The chemical problem on this face of KaiB, a circadian clock protein, was to satisfy the backbone of an exposed strand while matching the mixed surface around it: hydrophobic helix side chains in one place, acidic and basic groups in others. The binder was an antibody Fv. Every structure and outcome here came from computational prediction, and none was measured at the bench.

Target sequence: MAGDDDTITILRLYVAGQTRRSVMALANLKAVCEQHLGSHYRIEVIDLLEHPQLAAGDQIVAVPTLVRRLPPPIKQLIGNLANTERLLVGLDLRPGTM

Starting Fv: VH: QVQLQESGPGLVKPSETLSLTCTVSGGSVIEPFITWGWIRQPPGKGLEWIGSIDDTGSTYYNPSLKSRVTISVDTSKNQFSLKMNSMTAADTAVYYCARTKFSMIAYTRGGIDYQFAYWGQGTLVTVSS VL: QSALTQPPSVSGAPGQRVAISCTGSSANIGAGEYVHWYQQLPRTAPKLLIYGNSFRPSGVPDRFSGSQSGTSASLVITGLQPEDEADYFCQSWDGSLGALVFGTGTKVTVL

The predicted pose of the binder on its target:
Amino acid sequence: MAGDDDTITILRLYVAGQTRRSVMALANLKAVCEQHLGSHYRIEVIDLLEHPQLAAGDQIVAVPTLVRRLPPPIKQLIGNLANTERLLVGLDLRPGTM
Amino acid sequence: QVQLQESGPGLVKPSETLSLTCTVSGGSVIEPFITWGWIRQPPGKGLEWIGSIDDTGSTYYNPSLKSRVTISVDTSKNQFSLKMNSMTAADTAVYYCARTKFSMIAYTRGGIDYQFAYWGQGTLVTVSS
Amino acid sequence: QSALTQPPSVSGAPGQRVAISCTGSSANIGAGEYVHWYQQLPRTAPKLLIYGNSFRPSGVPDRFSGSQSGTSASLVITGLQPEDEADYFCQSWDGSLGALVFGTGTKVTVL
């Protein structure tokens, strides 16, 4: 537990309303985080219908979009995140990741 | 416009179980990204989160109360409920049901950072012999 | 003892500015958890006033503003009105406690 806070993964999932793709994206993301990150993650859900100005900061052009804000570097994945291998690669969780 | 209304007994005897129901109107008790919570407020005191149930049926409880609290959903009645065992005088409070706003929430293992945008009017529960 | 500490009371005359602090820790606000604010008028349910540190729900006047820095947050009311006399609570997630926590509450009095 001590020192684990230094490796926290901070993710943003940008959505536009409560669409099926966005629901699937969150569910898929939560499953991967639960299985691979333990208690060392935070998933922030941002609705761009309510906060459209936040799209510019991460250059969001489609929804749903996942942005990994920590650890560096920033990474971005578009879509419902149904491809588990792509999601694991995008989060640096393939075998041998740091 | 979502509305919430608590119902249940106003008086509970010590050691008995409190059972409260929150009836949801103007929306569904099952809604993506939405979490339903119970919060209480002893007279003249602050707010205490009891627990919540999310759109997948996962429950989250205040660890100080977890051993005696159960939150559940009844989709056929569009309701969610609180059961709290072993009531004492210290549990005398106004009990509120509430619903989150789905934006600006965050998920972590074992917890959710969310805000309650809709509240019931509250129901006073007195624990007295 | 409380994870989020607020002054018990603040006061101001109509038209004045008041600020309410919410002092947390590295286990809650300092960990990047959001701060939300609620207004509770006498004998009523709490009402969401500010969420996600600084955003106002529809219908909340722009004289209410929130901010966060470090392990603390602040709610500012400008142009204080008699109807602002209420209790105000901050809220955040606390990772050490494993709970949503509310601040100790601040009573705003309009003189």
């Amino acid at each position: 537990m001590a020192g684990d806070d230094d490796t926290i993964t901070i993710l943003r999932l940008y959505v536009a309303g409560q669409t099926r793709r966005s629901v699937m994206a969150l569910a898929n993301l939560k499953a991967v985080c639960e299985q691979h990150l333990g208690s060392h993650y935070r998933i922030e859900v941002i609705d761009l219908l309510e906060h459209p100005q936040l799209a510019a900061g991460d250059q969001i052009v489609a929804v749903p979009t996942l942005v990994r804000r920590l650890p560096p570097p920033i990474k971005q994945l578009i879509g419902n995140l149904a491809n588990t291998e792509r999601l694991l690669v995008g989060l640096d969780l393939r075998p041998g990741t740091m | 416009q979502v509305q919430l209304q608590e119902s249940g007994p106003g008086l509970v005897k010590p050691s008995e179980t409190l059972s409260l129901t929150c009836t949801v109107s103007g929306g569904s008790v099952i809604e993506p990204f939405i979490t339903w919570g119970w919060i209480r407020q002893p007279p003249g005191k602050g707010l205490e989160w009891i627990g919540s149930i999310d759109d997948t049926g996962s429950t989250y409880y205040n660890p100080s109360l977890k051993s005696r609290v159960t939150i559940s959903v009844d989709t056929s009645k569009n309701q969610f409920s609180l059961k709290m065992n072993s009531m004492t005088a210290a549990d005398t409070a106004v009990y509120y049901c509430a619903r989150t706003k789905f934006s600006m929430i965050a998920y972590t293992r074992g917890g959710i950072d969310y805000q309650f945008a809709y509240w019931g009017q509250g129901t006073l529960v007195t624990v007295s012999s | 003892q409380s994870a989020l500490t607020q002054p018990p009371s603040v006061s101001g005359a109509p038209g004045q500015r008041v600020a309410i602090s919410c002092t947390g820790s590295s286990a809650n606000i300092g960990a990047g958890e959001y701060v939300h604010w609620y207004q509770q008028l006498p004998r009523t349910a709490p009402k969401l006033l500010i969420y996600g540190n600084s955003f106002r729900p529809s219908g909340v006047p722009d004289r209410f503003s929130g901010s966060q820095s470090g392990t603390s947050a602040s709610l500012v009311i400008t142009g204080l009105q008699p109807e602002d006399e209420a209790d105000y609570f901050c809220q955040s997630w606390d990772g050490s406690l494993g709970a949503l926590v509310f601040g100790t509450g601040t009573k705003v009095t309009v003189l």

Numbering runs sequentially along each chain, without an antibody scheme. At the start, heavy-chain Met104, Ile105 and Tyr107 in CDR-H3 made backbone hydrogen bonds to the target strand at Val45 and Ile43. Heavy-chain Phe33 lay against a target helix, and salt bridges reached target Arg42 and Glu50. Each step was compared with the reference, the best design so far, and its mutations were kept only if it became the new reference.

The first step, heavy-chain Ser103 to Tyr in CDR-H3, ranked worse. Serine had hydrogen-bonded to the backbone of target Asp47. Tyrosine instead leaned on target Glu50, which lost its salt bridge to heavy-chain Lys101. The ring was probably too bulky for this polar spot.

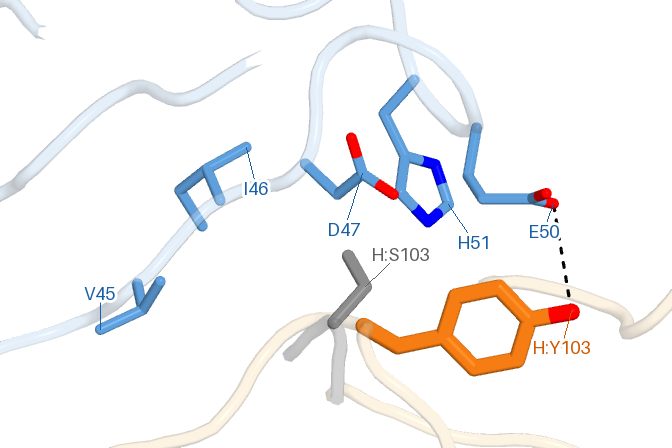
Heavy-chain Ser103 to Tyr near target Asp47 and Glu50, with the old side chain gray, the new one orange and the target blue. Here and below, any dashes link polar atoms that lie close in one sampled model; the text follows the consensus of the predictions, so the two can differ.

Next came heavy-chain Lys101 to Arg and Ile105 to Tyr, with light-chain Glu33 to Gln and Phe55 to Leu. The modelled interface deteriorated. Arg101 kept the bridge to target Glu50 and Leu55 still touched target His51, but neutral Gln33 gave up the bridge to target Arg42. The pose moved, and Tyr105 paired with the target backbone at Ile43 instead of Val45. Either the lost charge or the slipped register could have mattered.

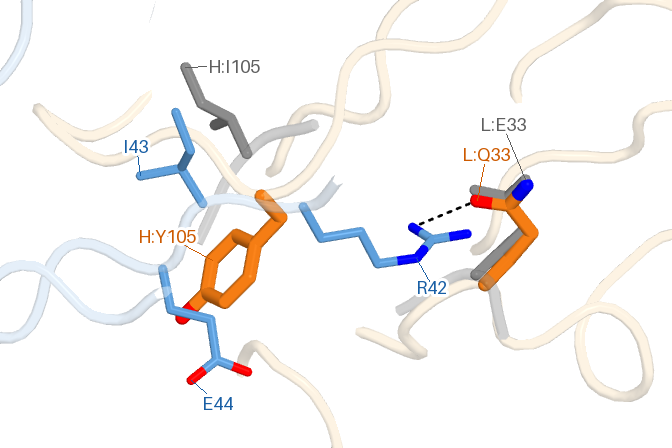
Heavy-chain Ile105 to Tyr and light-chain Glu33 to Gln by target Arg42, Ile43 and Glu44, with the old binder overlaid on the new pose.

Heavy-chain Thr56 to Ser and Arg109 to Ala came out ahead in the prediction and became the reference. Position 56, in CDR-H2, had no lasting contact either way. Arg109 had rested on target Ser39 without a salt bridge, while alanine reached Tyr41 as well. A small residue may have settled closer, though neither mutation was tested alone.

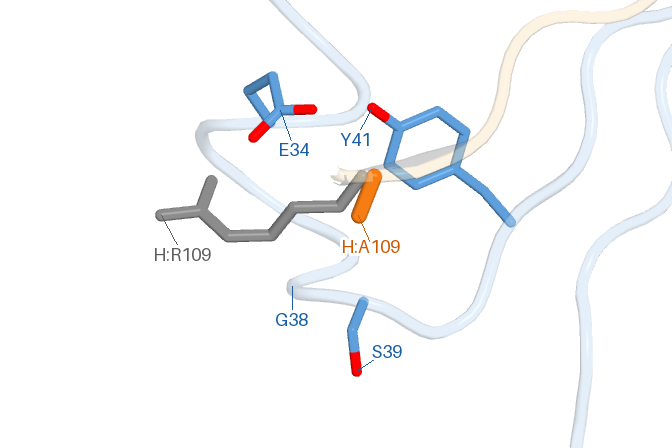
Heavy-chain Arg109 to Ala beside target Ser39 and Tyr41.

Predicted affinity fell with heavy-chain Ala106 to Val and Ala109 to Ile plus light-chain Ala27 to Ile and Glu33 to Gly. Val106 kept the same target neighbors, and Ile27 stayed off the interface. Ile109 added contact with target Gly38 and a backbone hydrogen bond to Tyr41. Glycine, however, could not bridge to target Arg42, a loss that plausibly outweighed those gains.

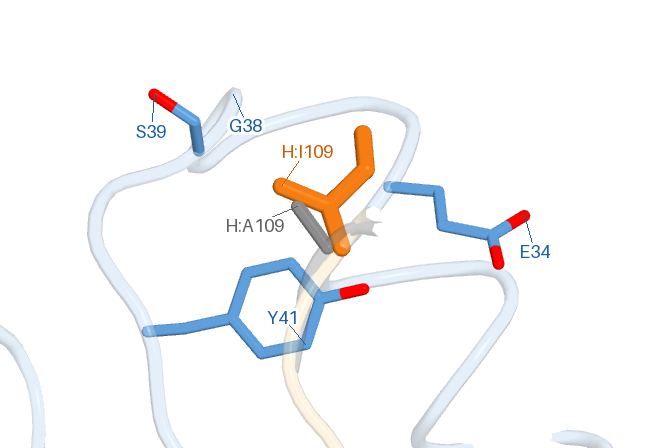
Heavy-chain Ala109 to Ile beside target Gly38, Ser39 and Tyr41.

With heavy-chain Met104 to Phe, the modelled interface improved, giving a new reference. Methionine had covered target Ile46 and His51. The ring also reached Leu54, and the backbone bond to target Val45, absent in the preceding reference, returned. A broad, rigid side chain seemed to fill this largely hydrophobic patch better.

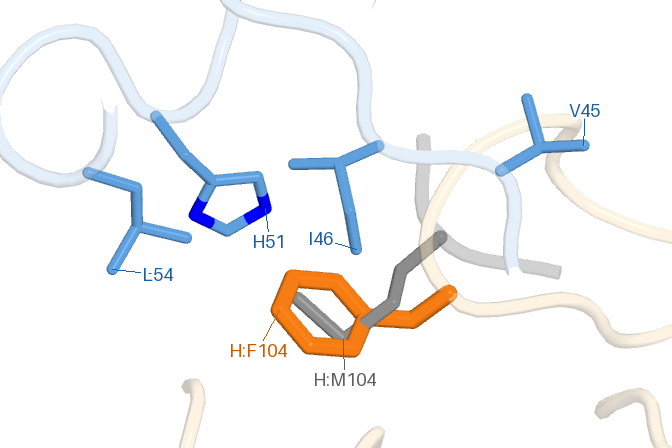
Heavy-chain Met104 to Phe among target Ile46, His51 and Leu54.

Heavy-chain Ile105 to Val ranked far worse. Isoleucine had lain against target Val45 and paired with its backbone, whereas the variant could not be placed reliably. Losing a methyl group may have loosened the fit, but the contacts did not explain so large an effect.

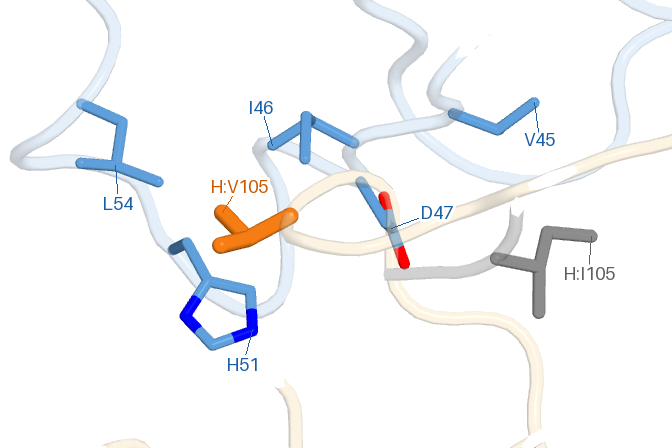
Heavy-chain Ile105 to Val near target Val45, with the variant overlaid on the earlier pose.

Combining heavy-chain Ser103 to Gly, Phe104 to Ile, Ile105 to Lys and Ala109 to Gly was computed to be strongly unfavorable. Gly103 lost the hydrogen bond to target Asp47, and Ile104 retained only target His51. Lys105 kept its backbone bond to target Val45 without the packing, and Gly109 traded packing for a backbone bond to target Tyr41. Backbone pairing apparently could not replace side-chain fit.

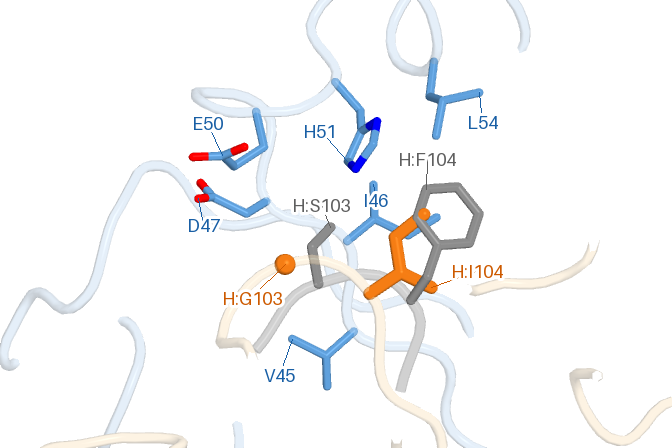
Heavy-chain Phe104 to Ile and Ser103 to Gly near target Ile46, Asp47 and His51.

Light-chain Tyr51 to Phe, a framework mutation, came out far behind in the prediction. Tyrosine had both touched and hydrogen-bonded to target His51, and without its hydroxyl no dependable pose emerged. That suggested the polar tip mattered and the ring alone was insufficient.

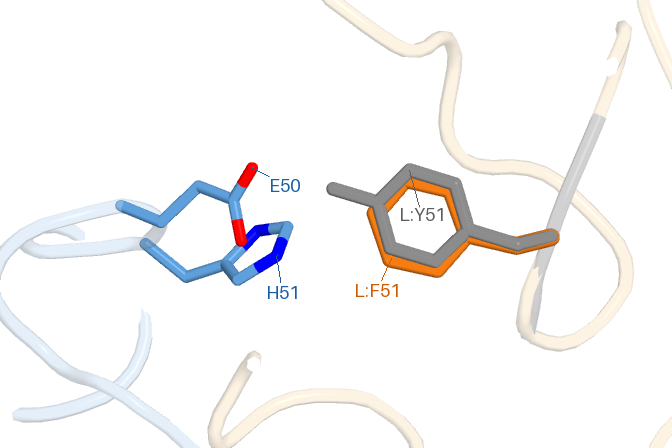
Light-chain Tyr51 to Phe by target Glu50 and His51, with the variant overlaid on the earlier pose.

Predicted affinity dropped sharply for heavy-chain Asp113 to Leu. A salt bridge to target Arg42 became a nonpolar contact. Farther along CDR-H3, Ser103 and Phe104 lost their hydrogen bonds to the target backbone, so the charge pair may have helped position the whole loop.

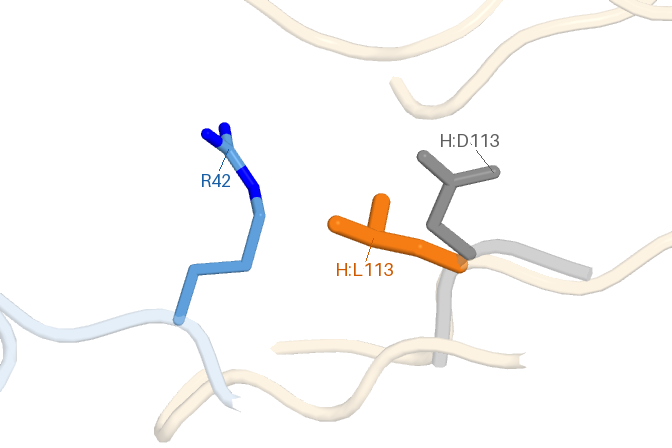
Heavy-chain Asp113 to Leu next to target Arg42.

Heavy-chain Phe33 to Arg with light-chain Tyr51 to Leu ranked much worse, leaving no trustworthy pose. Phe33, in CDR-H1, had covered target Gln18, Ser22, Val23 and Leu26, a partly greasy surface that would suit a charge poorly. Leu51 also lacked the tyrosine hydroxyl, so the arginine's share remained unknown.

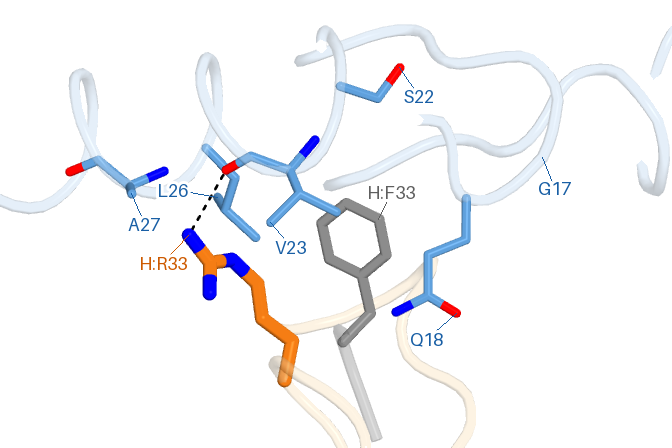
Heavy-chain Phe33 to Arg near target Gln18, Ser22, Val23 and Leu26.

The modelled interface deteriorated greatly with heavy-chain Ser103 to Gly, Phe104 to Val and Ala109 to Lys plus light-chain Glu33 to Tyr. Gly103 and Val104 only grazed the target, while Lys109 and Tyr33 had no stable partner. The Fv shifted, and heavy-chain CDR-H1 lost its hydrogen bonds to target Gln18, probably because several anchors went at once.

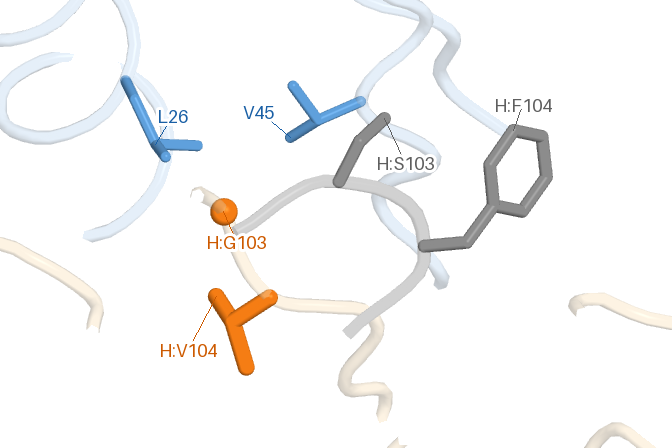
Heavy-chain Phe104 to Val and Ser103 to Gly near target Leu26 and Val45, with the old binder overlaid on the new pose.

Heavy-chain Asp54 to Asn, Phe102 to Asn, Phe104 to Tyr and Thr108 to Ile together were computed to be highly unfavorable. Asp54 had been off the interface, Phe102 had touched target Gly17, Gln18 and Asp47, and Thr108 had met target Arg42. Added polarity at 102 and 104 could have spoiled the packing, but without a reliable pose no cause could be singled out.

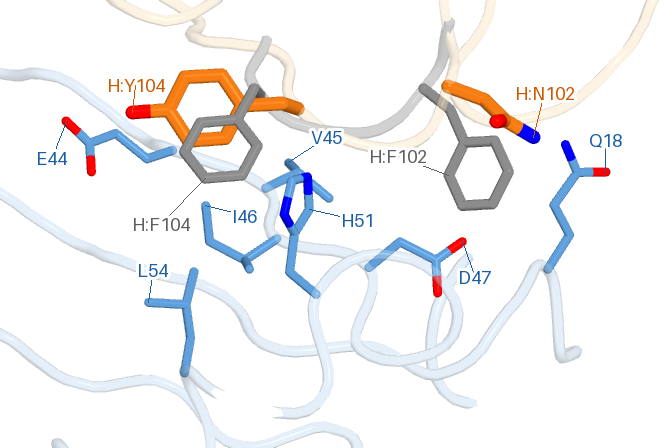
Heavy-chain Phe104 to Tyr and Phe102 to Asn near target Gln18, Ile46, Asp47 and His51.

For heavy-chain Ser103 to Pro, predicted affinity fell steeply. Proline made a backbone bond to target Asp47 and touched Glu50, but neighboring heavy-chain Phe104 lost its hold on target Val45, His51 and Leu54. The constrained ring likely distorted the loop, and like tyrosine and glycine it could not reproduce serine's small hydroxyl-bearing side chain.

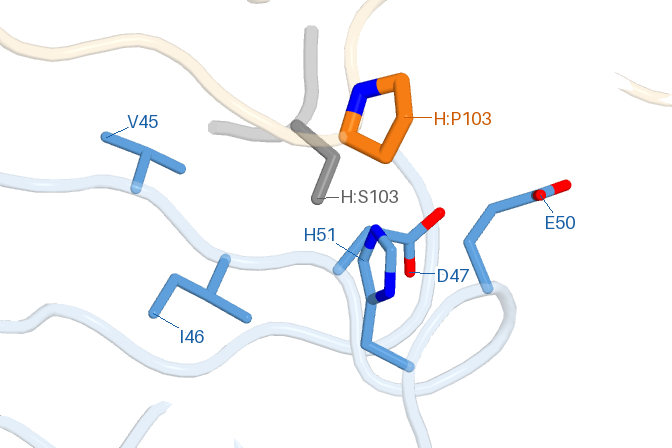
Heavy-chain Ser103 to Pro near target Val45, Asp47 and Glu50.

Heavy-chain Thr35 to Ser and Phe102 to Leu, with light-chain Glu33 to Asp and Phe55 to Tyr, ranked better and became the reference. Ser35 stayed clear of the target. Leu102 kept target Gly17, Gln18 and Asp47, Asp33 kept the bridge to target Arg42, and Tyr55 stayed on target His51. Heavy-chain Pro32 regained packing against target Gln18, but such similar contacts did not reveal which mutation helped.

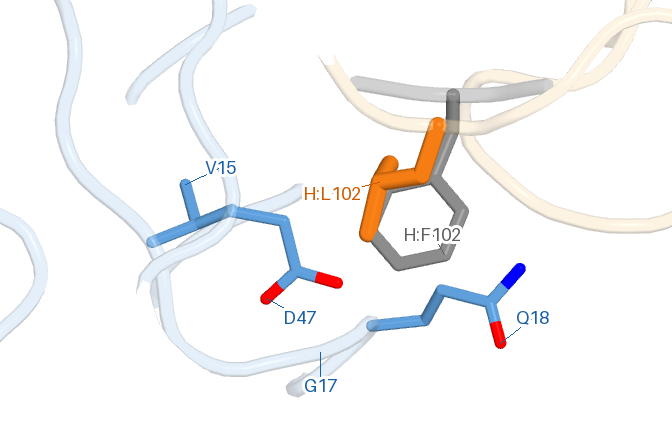
Heavy-chain Phe102 to Leu beside target Gly17, Gln18 and Asp47.

Heavy-chain Glu31 to Asp and Ala106 to Thr came out behind in the prediction. Asp31 gained a hydrogen bond to target Gln18, but Thr106 lost alanine's contact with target Glu44. Heavy-chain Asp113 also lost its salt bridge, and Ile105 its packing on target Val45. Branching at 106 may have crowded the strand, consistent with the earlier valine, though neither was isolated.

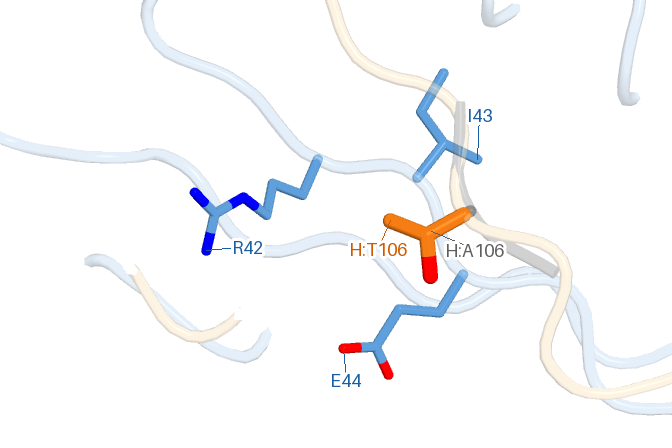
Heavy-chain Ala106 to Thr near target Arg42 and Glu44.

Predicted affinity was essentially unchanged by heavy-chain Leu102 to Ile and Ala109 to Pro, so the reference stayed. Ile102 let go of target Gly17, Pro109 kept target Ser39 and Tyr41, and heavy-chain Ser103 traded packing on target Asp47 for a hydrogen bond to Glu50. Both mutated positions appeared to tolerate some variation.

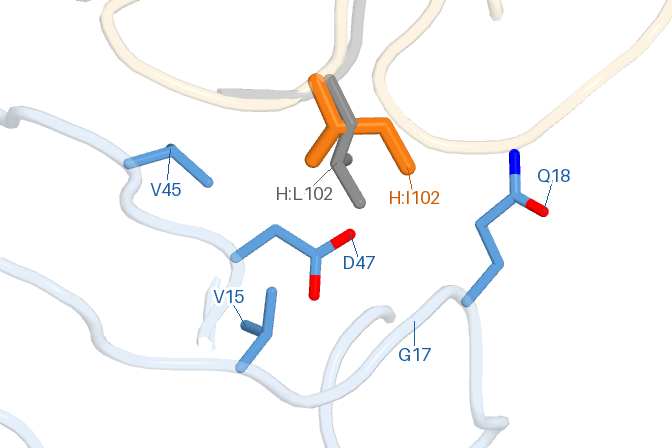
Heavy-chain Leu102 to Ile near target Gly17, Gln18 and Asp47.

Heavy-chain Tyr107 to Leu with light-chain Tyr55 to Met ranked far worse. Tyr107 had spanned target Leu26, Lys30 and Val45 while pairing with the Ile43 backbone. Leucine touched only Lys30 and Tyr41. Met55 kept target His51 and added Leu54, making the lost aromatic link between helix and strand the likelier cause.

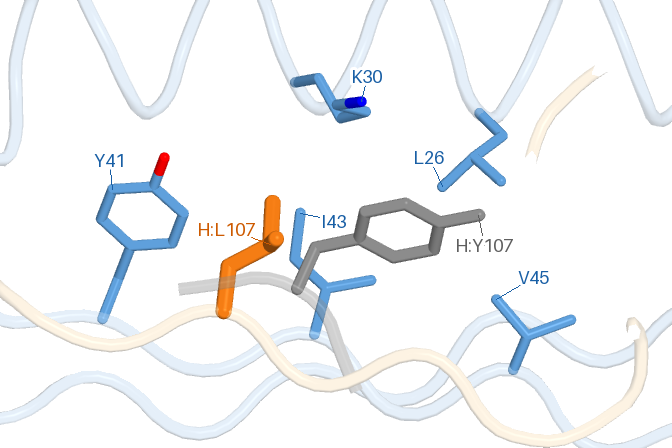
Heavy-chain Tyr107 to Leu among target Leu26, Lys30, Ile43 and Val45.

The overall best design ranked far better than the start and had a confidently predicted interface. It carried heavy-chain Ser35, Ser56, Leu102, Phe104 and Ala109, with light-chain Asp33 and Tyr55.

Final Fv: VH: QVQLQESGPGLVKPSETLSLTCTVSGGSVIEPFISWGWIRQPPGKGLEWIGSIDDSGSTYYNPSLKSRVTISVDTSKNQFSLKMNSMTAADTAVYYCARTKLSFIAYTAGGIDYQFAYWGQGTLVTVSS VL: QSALTQPPSVSGAPGQRVAISCTGSSANIGAGDYVHWYQQLPRTAPKLLIYGNSYRPSGVPDRFSGSQSGTSASLVITGLQPEDEADYFCQSWDGSLGALVFGTGTKVTVL

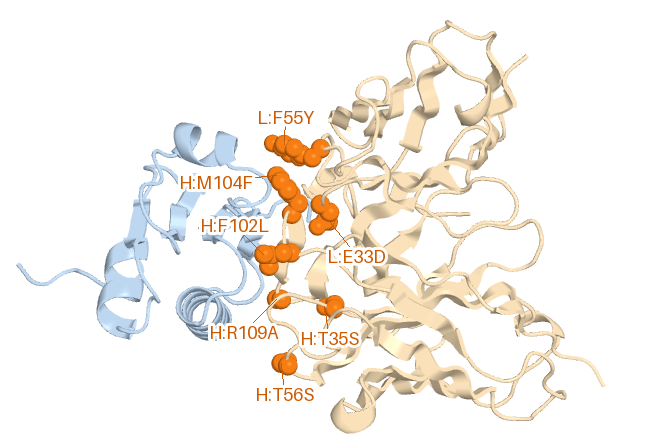
The final complex, with KaiB pale blue, the Fv pale orange and side chains differing from the start as orange spheres.

For this target, the predictions favored a CDR-H3 paired with the strand at Ile43 and Val45 and supported by well-fitted side chains. On the heavy chain, that meant Phe104 over the target's Ile46, His51 and Leu54, Ile105 against its Val45, and small, polar Ser103 at its Asp47 backbone. Heavy-chain Tyr107 and Phe33 covering the target helix, and alanine at 106, were also favored, on evidence from combined mutations. Heavy-chain 102 accepted several hydrophobic residues, and 109 did well with alanine or proline.

Around that core, the predictions favored acids at heavy-chain 113 and light-chain 33 for target Arg42, and the light-chain Tyr51 hydroxyl for target His51. Heavy-chain Lys101 supplied a positive partner for target Glu50. The changes to avoid were removing those acids or that hydroxyl, shrinking heavy-chain 104, 105 or 107, and putting bulk or proline at heavy-chain 103.